Minibinder against Deferribacter thioesterase: substitution notes

The target is a thioesterase from Deferribacter; the sequence used may be a single domain of it.

Target sequence: MKVTVEVEVRYGDLDTYGHVNNVMFFRYFEVARTKAFKKDFLELMKDGVFILVVKAECEYKKPINFIDKVYVTMEVIDIGNTSFTISYTLHDNNGTIFAIGKTVMVTYDNKTNKPIKIPEKFLKIIKG

Starting binder, the initial reference: HLDSPADIGRTTIELDLDNGVRVIIEIPLAEGEEVVVLVTVREYDADDNLLAEHEHRDRVRRDGKDPKVTVEVEVPKKSSNSWWDVDVVRLAH

Folding the sequences together gives this model.
């Protein structure tokens, strides 16, 4: 599964040097996940299943300025029994890469707070 | 040369549901270069109330041929349903 979304750079995202603050790179990854999976995450929650980010990493390549066009391309790159890994690329869709990221996601039973096997319904979505 | 997010190199955040969060920062440095890294870790509850704020200030120096220096911070959780905000700043020496 691979999705590209545009993210809005806001004044509030900038540090005192006029560059997007490093914490915002992780929030841009989250924007992409939400746009791709919001409905599916809500359906899982109704079944008592939530998805938790247990590891996030970002390799910073180039600063993002307020005037930059910023896109997030996300791809599910690994699927385990109770976990899956998403890869992210922040880019301008014009040959510039700002950052590369990954998140490890785990599916949990809301009542027990324990990892569970990825529900089959959701597994079909992330494999597609 | 201004300090920027690109000068941090890599940030890894690991959540341990039983214990809290571990932050690992890999910082590219020139041979003999020394910098100060400020890591701020904030914990929020499910209602977005700030539960804790931890600041970690570390002076790091490249002392070998490895072009990267590692800073690690571990922060214990106060709540079972916390979410986390991590900010990293590289300060000039």
């Amino acid at each position: 599964m691979k999705v590209t979304v545009e993210v809005e750079v806001r004044y509030g995202d900038l540090d005192t040097y006029g560059h997007v603050n490093n914490v915002m790179f992780f929030r841009y990854f989250e924007v992409a996940r939400t746009k791709a999976f919001k409905k599916d995450f809500l359906e899982l929650m109704k079944d008592g299943v939530f998805i938790l980010v247990v590891k996030a990493e970002c390799e910073y390549k180039k600063p993002i300025n307020f005037i930059d066009k910023v896109y997030v391309t996300m791809e599910v790159i690994d699927i385990g029994n109770t976990s899956f890994t998403i890869s992210y690329t922040l880019h301008d869709n014009n040959g510039t890469i700002f950052a590369i990221g990954k998140t490890v996601m785990v599916t949990y039973d809301n009542k027990t707070n324990k990892p569970i096997k990825i529900p089959e319904k959701f597994l079909k979505i992330i494999k597609g | 040369h201004l300090d920027s997010p690109a000068d941090i190199g890599r940030t890894t955040i690991e959540l341990d549901l039983d214990n809290g969060v571990r932050v690992i920062i890999e910082i590219p440095l020139a041979e003999g270069e020394e910098v100060v890294v400020l890591v701020t870790v904030r914990e929020y509850d499910a209602d977005d109330n700030l539960l804790a704020e931890h600041e970690h200030r570390d002076r790091v120096r490249r002392d070998g041929k490895d072009p990267k220096v590692t800073v690690e911070v571990e922060v214990p959780k106060k709540s079972s349903n916390s979410w986390w905000d991590v900010d990293v700043v590289r300060l000039a020496h």

Every structure and every verdict on binding below is computed, not measured.

1. Relative to the reference, T11I is predicted to strengthen the association with the target. Thr11 sits in the binder's first strand, where it touches the target's Phe26 and Tyr60 while its backbone pairs with that of the target's Cys58. Ile11 keeps all of this and adds contact with the target's Asn22. The likely reason is that a larger, greasier side chain suits these two aromatic rings better than a small polar one. T11I is carried into the reference.

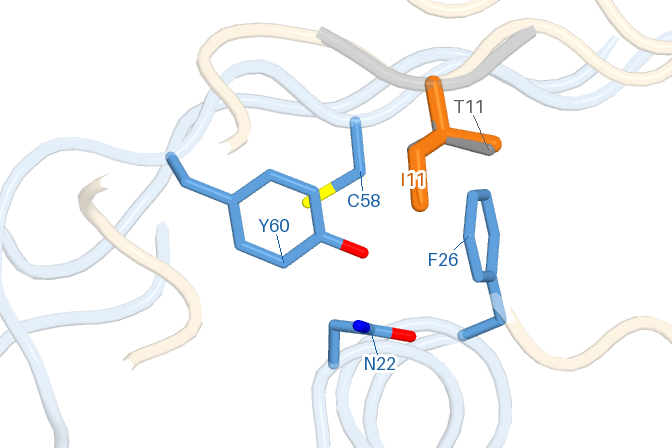
Close-up of T11I, with the old side chain in gray, the new one in orange and the target's Asn22, Phe26, Cys58 and Tyr60 in blue. The close-ups each come from a single predicted structure, whose polar contacts are dashed; some don't hold up in repeat predictions, and the text doesn't count them.

2. I'd call I13E with D87I a heavy predicted loser for binding the target. In the reference, Ile13 on the first strand rests against the target's Phe26, and its backbone pairs with that of the target's Ala56. Asp87, on the binder's last strand, only grazes the target's Asn21, Asn22 and Val23. The double variant has no reliably modelled complex, so its new contacts can't be read. A negative charge facing Phe26 is a plausible cause, but D87I is not tested apart from it. The reference stays as it was.

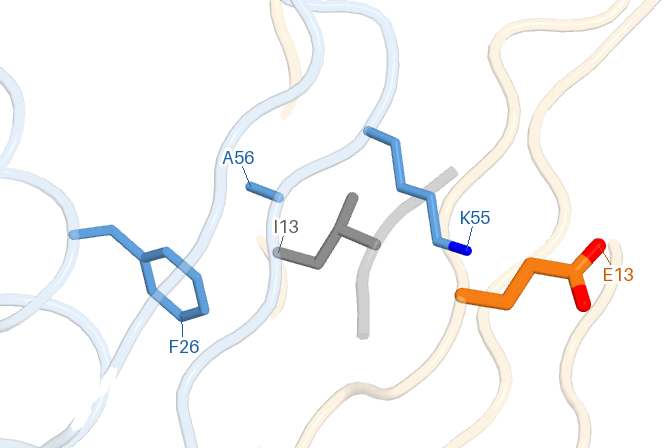
Close-up of I13E, the variant laid onto the earlier design's pose, with the target's Phe26, Lys55 and Ala56.

3. The L2K and A6L variant is thought to leave this binder about as able to bind the target. Both positions lie in the loop leading into the first strand. Leu2 sits against the target's Tyr17, and Lys2 holds no lasting contact. Ala6 rests on the target's Lys62 and Pro63, while Leu6 only brushes them and Lys61. Nearby, the binder's Pro5 loses Phe25 and Tyr60 as Ile8 gains Tyr60, which may be why the prediction comes out roughly even. Neither substitution is kept.

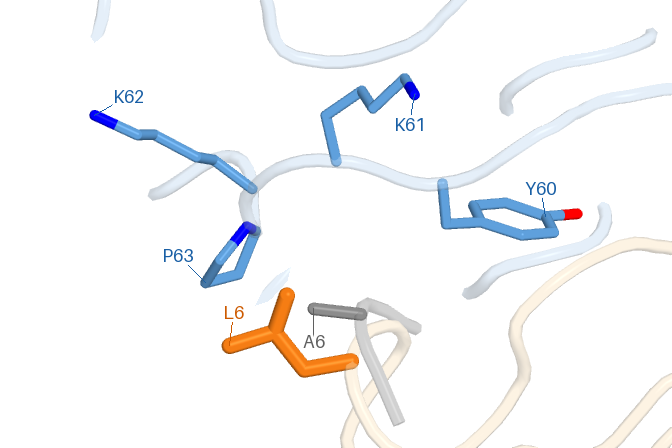
Close-up of A6L, with the target's Tyr60, Lys61, Lys62 and Pro63.

4. Model output for H1G with L2Y: essentially unaltered binding to the target. These are the binder's first two residues. His1 merely grazes the target's Tyr17 and Leu2 packs against it; neither Gly1 nor Tyr2 keeps a steady contact. An aromatic residue at position 2 could in principle stack on Tyr17, but the model shows no such gain. This chain end probably contributes little. The reference is unchanged.

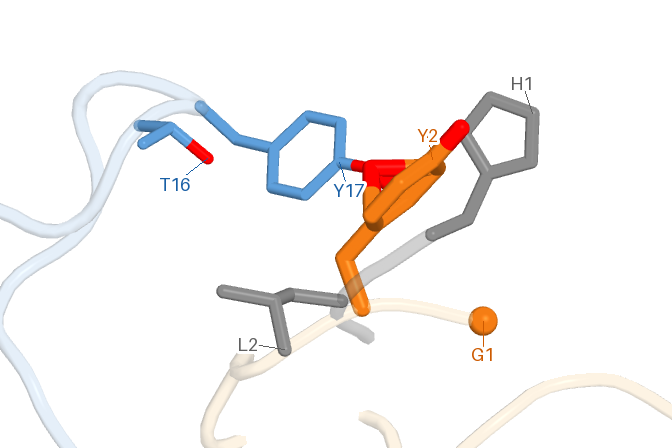
Close-up of H1G and L2Y, with the target's Thr16 and Tyr17.

5. Relative to the reference, P5L is not predicted to alter the association with the target appreciably. Pro5, in the same leading loop, touches the target's Asn22, Phe25 and Tyr60. Leu5 is just as greasy, yet it holds none of these contacts steadily. Losing three neighbours with so little predicted effect is not something the contacts explain. The reference keeps Pro5.

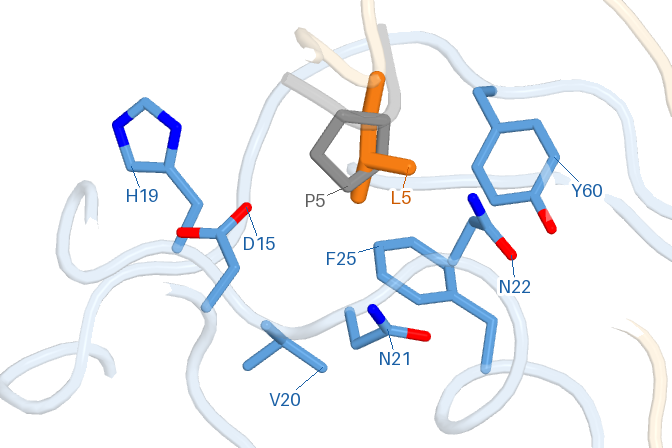
Close-up of P5L, with the target's Asp15, His19, Val20, Asn21, Asn22, Phe25 and Tyr60.

6. I'd call L2V with D3N roughly neutral, on prediction, for binding the target. Val2 is smaller than Leu2 and loses the steady contact with the target's Tyr17. Asp3 only skims the target's Asp15 and Tyr17; Asn3 removes the negative charge and still skims Tyr17. Taking one acid away from another might have helped, but the contact is probably too slight to matter. Neither change is adopted.

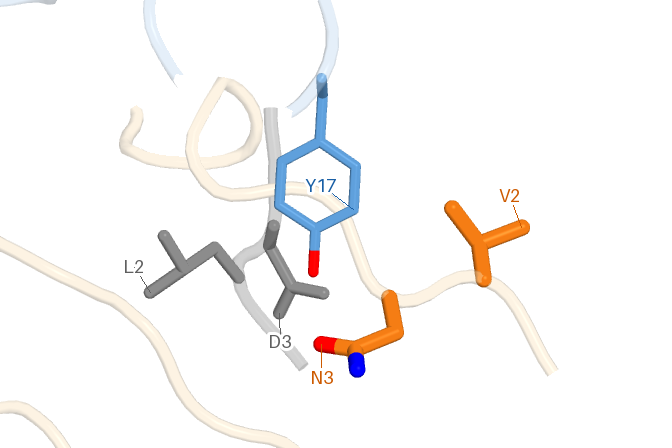
Close-up of L2V and D3N, the old binder laid onto the new pose, with the target's Tyr17.

7. The L15V and D18G variant is thought to leave this binder about as able to bind the target. Residue 15 closes the first strand's pairing with the target: its backbone bonds to that of the target's Val54, and its side chain packs there too. Val15 preserves both. Residue 18, in the loop beyond, has no steady contact before or after. New contacts appear elsewhere, from the binder's Ile8 to Tyr60, Trp83 to Arg27 and Asp85 to Val23, without a matching predicted gain. The reference remains in place.

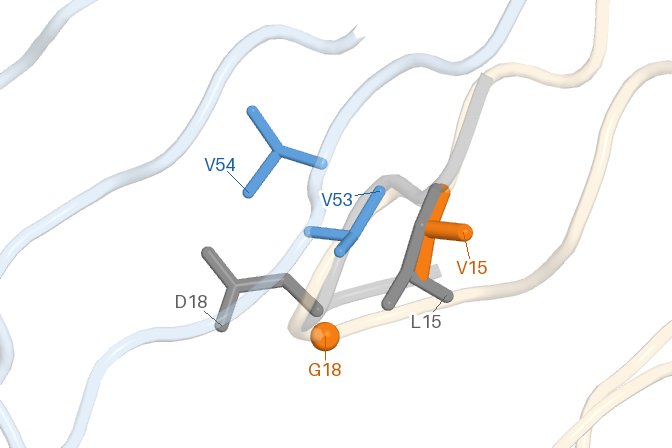
Close-up of L15V and D18G, with the target's Val53 and Val54.

8. Model output for A6K: nearly unaltered binding to the target. Ala6 lies against the target's Lys62 and Pro63, and Lys6 loses that steady contact. A positive charge close to the target's own lysines looks unpromising, but a long, flexible side chain in a loop can probably turn away into water. The reference retains Ala6.

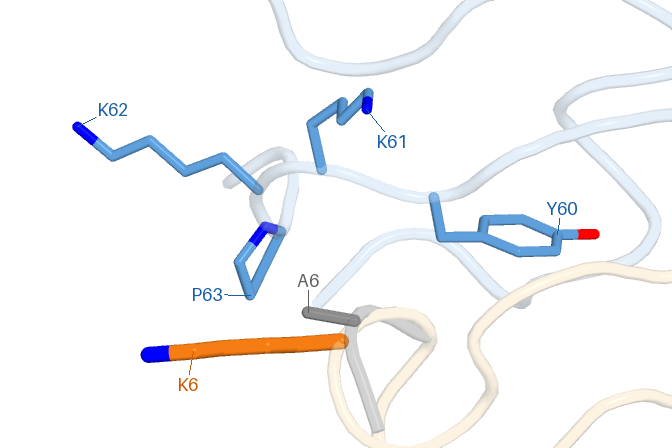
Close-up of A6K, with the target's Tyr60, Lys61, Lys62 and Pro63.

9. Relative to the reference, L15V with K68R is predicted to strengthen the association with the target greatly. Val15 again keeps its backbone bond and packing at the target's Val54. Lys68, on the binder's fifth strand, has no steady partner, whereas Arg68 forms a salt bridge with the target's Glu59. The binder's Arg10 gives up its bridge to Glu57 but keeps the one to Glu59. Since L15V brought no clear gain in step 7, the new charge pair is the likelier source, though K68R is never tested alone. Both substitutions enter the reference.

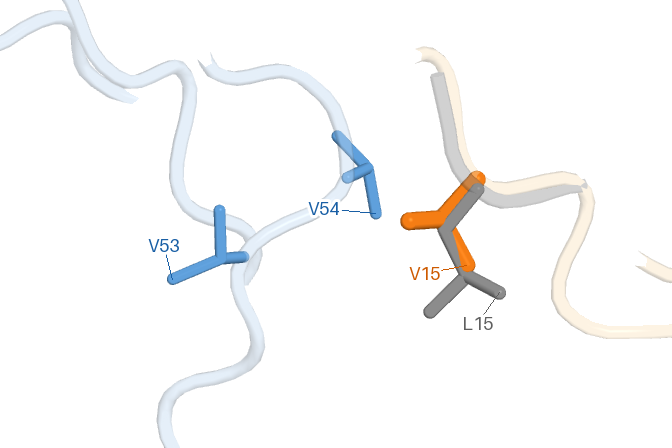
Close-up of L15V, with the target's Val53 and Val54.

10. I'd call L17V about neutral, on prediction, for binding the target. Leu17, in the loop after the first strand, packs on the target's Leu52, Val54 and Tyr108. The shorter Val17 only grazes Tyr108. Both side chains are greasy, so the character of the spot is kept even as contact shrinks, and the lost packing seems to cost little. The reference keeps Leu17.

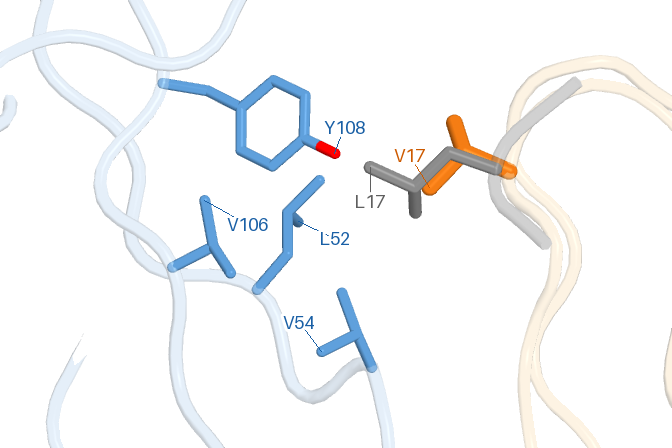
Close-up of L17V, with the target's Leu52, Val54, Val106 and Tyr108.

11. The I8K variant is thought to leave this binder far less able to bind the target. Ile8, just before the first strand, packs on the target's Asn22 and Tyr60. Lys8 only skims Tyr60 and Lys61. The last strand suffers as well: Trp83 leaves Arg27, Asp87 leaves Val23, and Val86 loses its backbone hydrogen bond to Asn22. Swapping a greasy contact for a charged side chain near a target lysine is the probable cause. I8K is dropped.

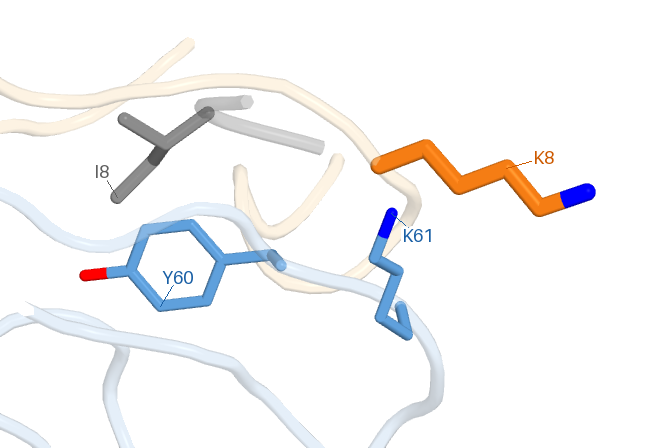
Close-up of I8K, the old binder laid onto the new pose, with the target's Tyr60 and Lys61.

12. Model output for G9S: impaired binding to the target. Gly9 opens the first strand, pairing backbone to backbone with the target's Tyr60, and Ser9 still does so. The losses lie elsewhere: Arg68 no longer bridges to Glu59, Trp83 leaves Arg27, and Val86 loses its bond to Asn22. Arg10 regains a bridge to Glu57. Even a small added side chain may unsettle the fit here, but the contacts don't show how. The reference keeps Gly9.

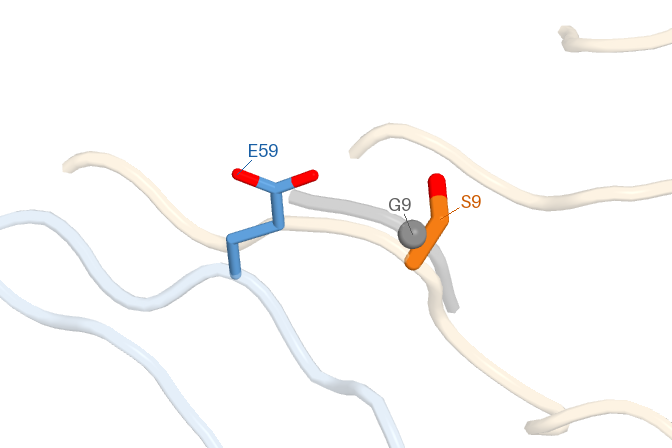
Close-up of G9S, with the target's Glu59.

13. Relative to the reference, G9F with I11K is predicted to weaken the association with the target severely. Gly9 provides backbone pairing with the target's Tyr60, while Ile11 packs on Phe26 and Tyr60 and pairs with Cys58. No trustworthy complex is modelled for the variant, so its contacts are unknown. A bulky ring replacing glycine and a charge replacing a greasy side chain are both plausible culprits, and the pair cannot be separated. Neither is kept.

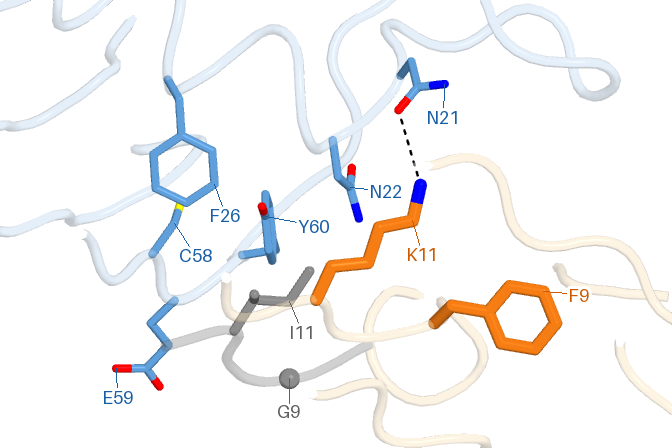
Close-up of G9F and I11K, with the target's Asn21, Asn22, Phe26, Cys58, Glu59 and Tyr60.

14. I'd call I11T with D87P a heavy predicted loser for binding the target. Thr11 retains Phe26 and the backbone pairing with Cys58 but loses Tyr60. Pro87 only brushes the target's Asn22 and Val23, where Asp87 had packed on Val23. Next door, Val86 gains Val23 and Phe26 but loses its backbone bond to Asn22, and Trp83 leaves Arg27. Less greasy surface at position 11 fits step 1, while a rigid proline may disturb the last strand; their shares are unresolved. The reference stands.

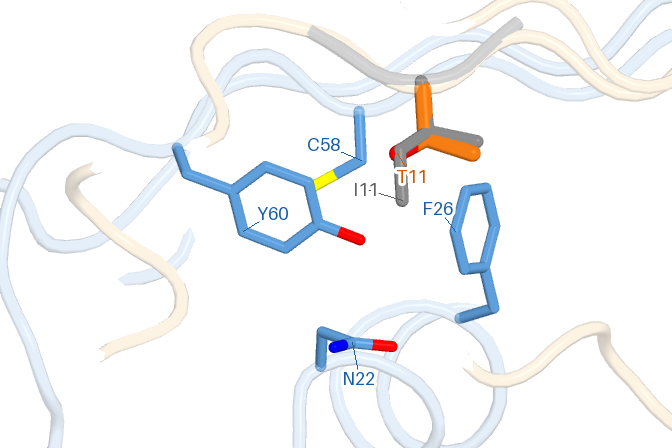
Close-up of I11T, with the target's Asn22, Phe26, Cys58 and Tyr60.

15. The S80V and W83R variant is thought to leave this binder better able to bind the target. Ser80, in a loop, has no steady contact, while Val80 packs on the target's Tyr108. On the last strand, Trp83 lies against Arg27; Arg83 instead bridges to Glu30, despite sitting near Arg27's like charge. Leu17 trades Leu52 for Pro115, and Asn81 reaches Phe50. New greasy contact and a new charge pair could each help, but they are not tested apart. Both join the reference.

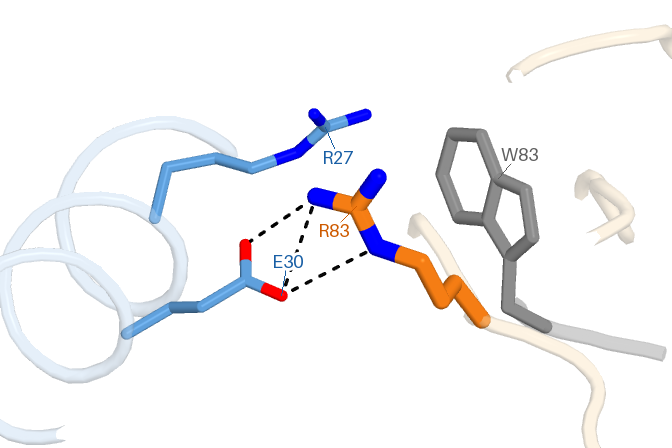
Close-up of W83R, with the target's Arg27 and Glu30.

16. Model output for T12I with D85E: more or less unaltered binding to the target. On the first strand, Ile12 packs on the target's Lys55 and Glu57 just as Thr12 does. On the last, Glu85 still packs on Val23 but loses Asp85's salt bridge with Arg27. Arg83 also drops its bridge to Glu30, while Arg10 gains one to Glu57. Exchanged charge pairs may roughly cancel. The reference is left alone.

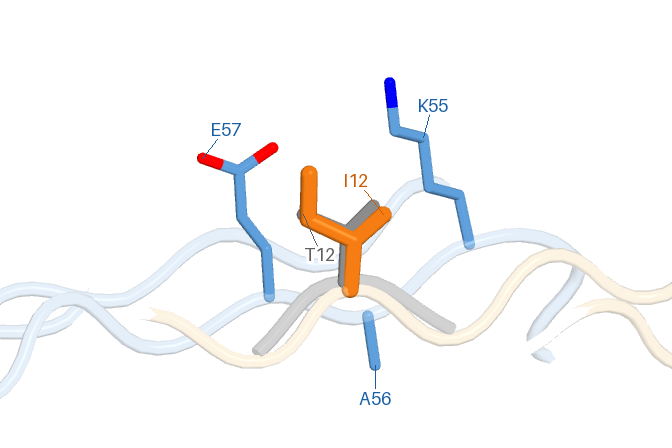
Close-up of T12I, with the target's Lys55, Ala56 and Glu57.

The overall best is therefore the reference from step 15, carrying T11I, L15V, K68R, S80V and W83R. It is predicted to bind far better than the starting binder.

Final sequence: HLDSPADIGRITIEVDLDNGVRVIIEIPLAEGEEVVVLVTVREYDADDNLLAEHEHRDRVRRDGKDPRVTVEVEVPKKSVNSRWDVDVVRLAH

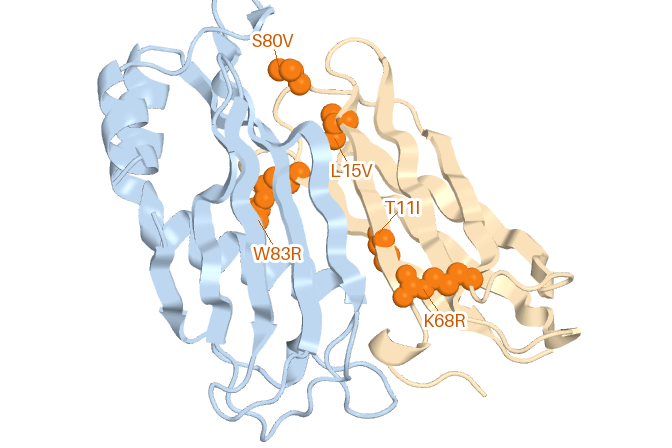
The whole final complex, target in pale blue and binder in pale orange, with the side chains that differ from the start as orange spheres.

What this target wants, as far as the predictions go, is a first strand that pairs with its edge from Val54 to Tyr60 and shows greasy side chains to Phe26 and Tyr60. Isoleucine is favored at positions 8 and 11, and probably at 13. Valine serves as well as leucine at 15, and seemingly at 17. Backbone pairing alone is not enough: G9S keeps its bond and still fares worse.

Around that core, the predictions favor arginines facing the target's acids: Arg10 and Arg68 towards Glu59, and Arg83 towards Glu30. The case for 68 and 83 is suggestive, since each arrived with a partner. Asp85 pairs with Arg27, though losing that bridge alongside T12I costs little. A greasy residue at 80, against Tyr108, also looks useful.

The predictions advise against a lysine at 8 and any side chain at 9. Charge at 11 or 13 is also suspect, though it was seen only in pairs. Changes at 87 appear only in failing pairs, so their own effect stays open. The leading loop, positions 1 to 6, tolerates much and offers little predicted return.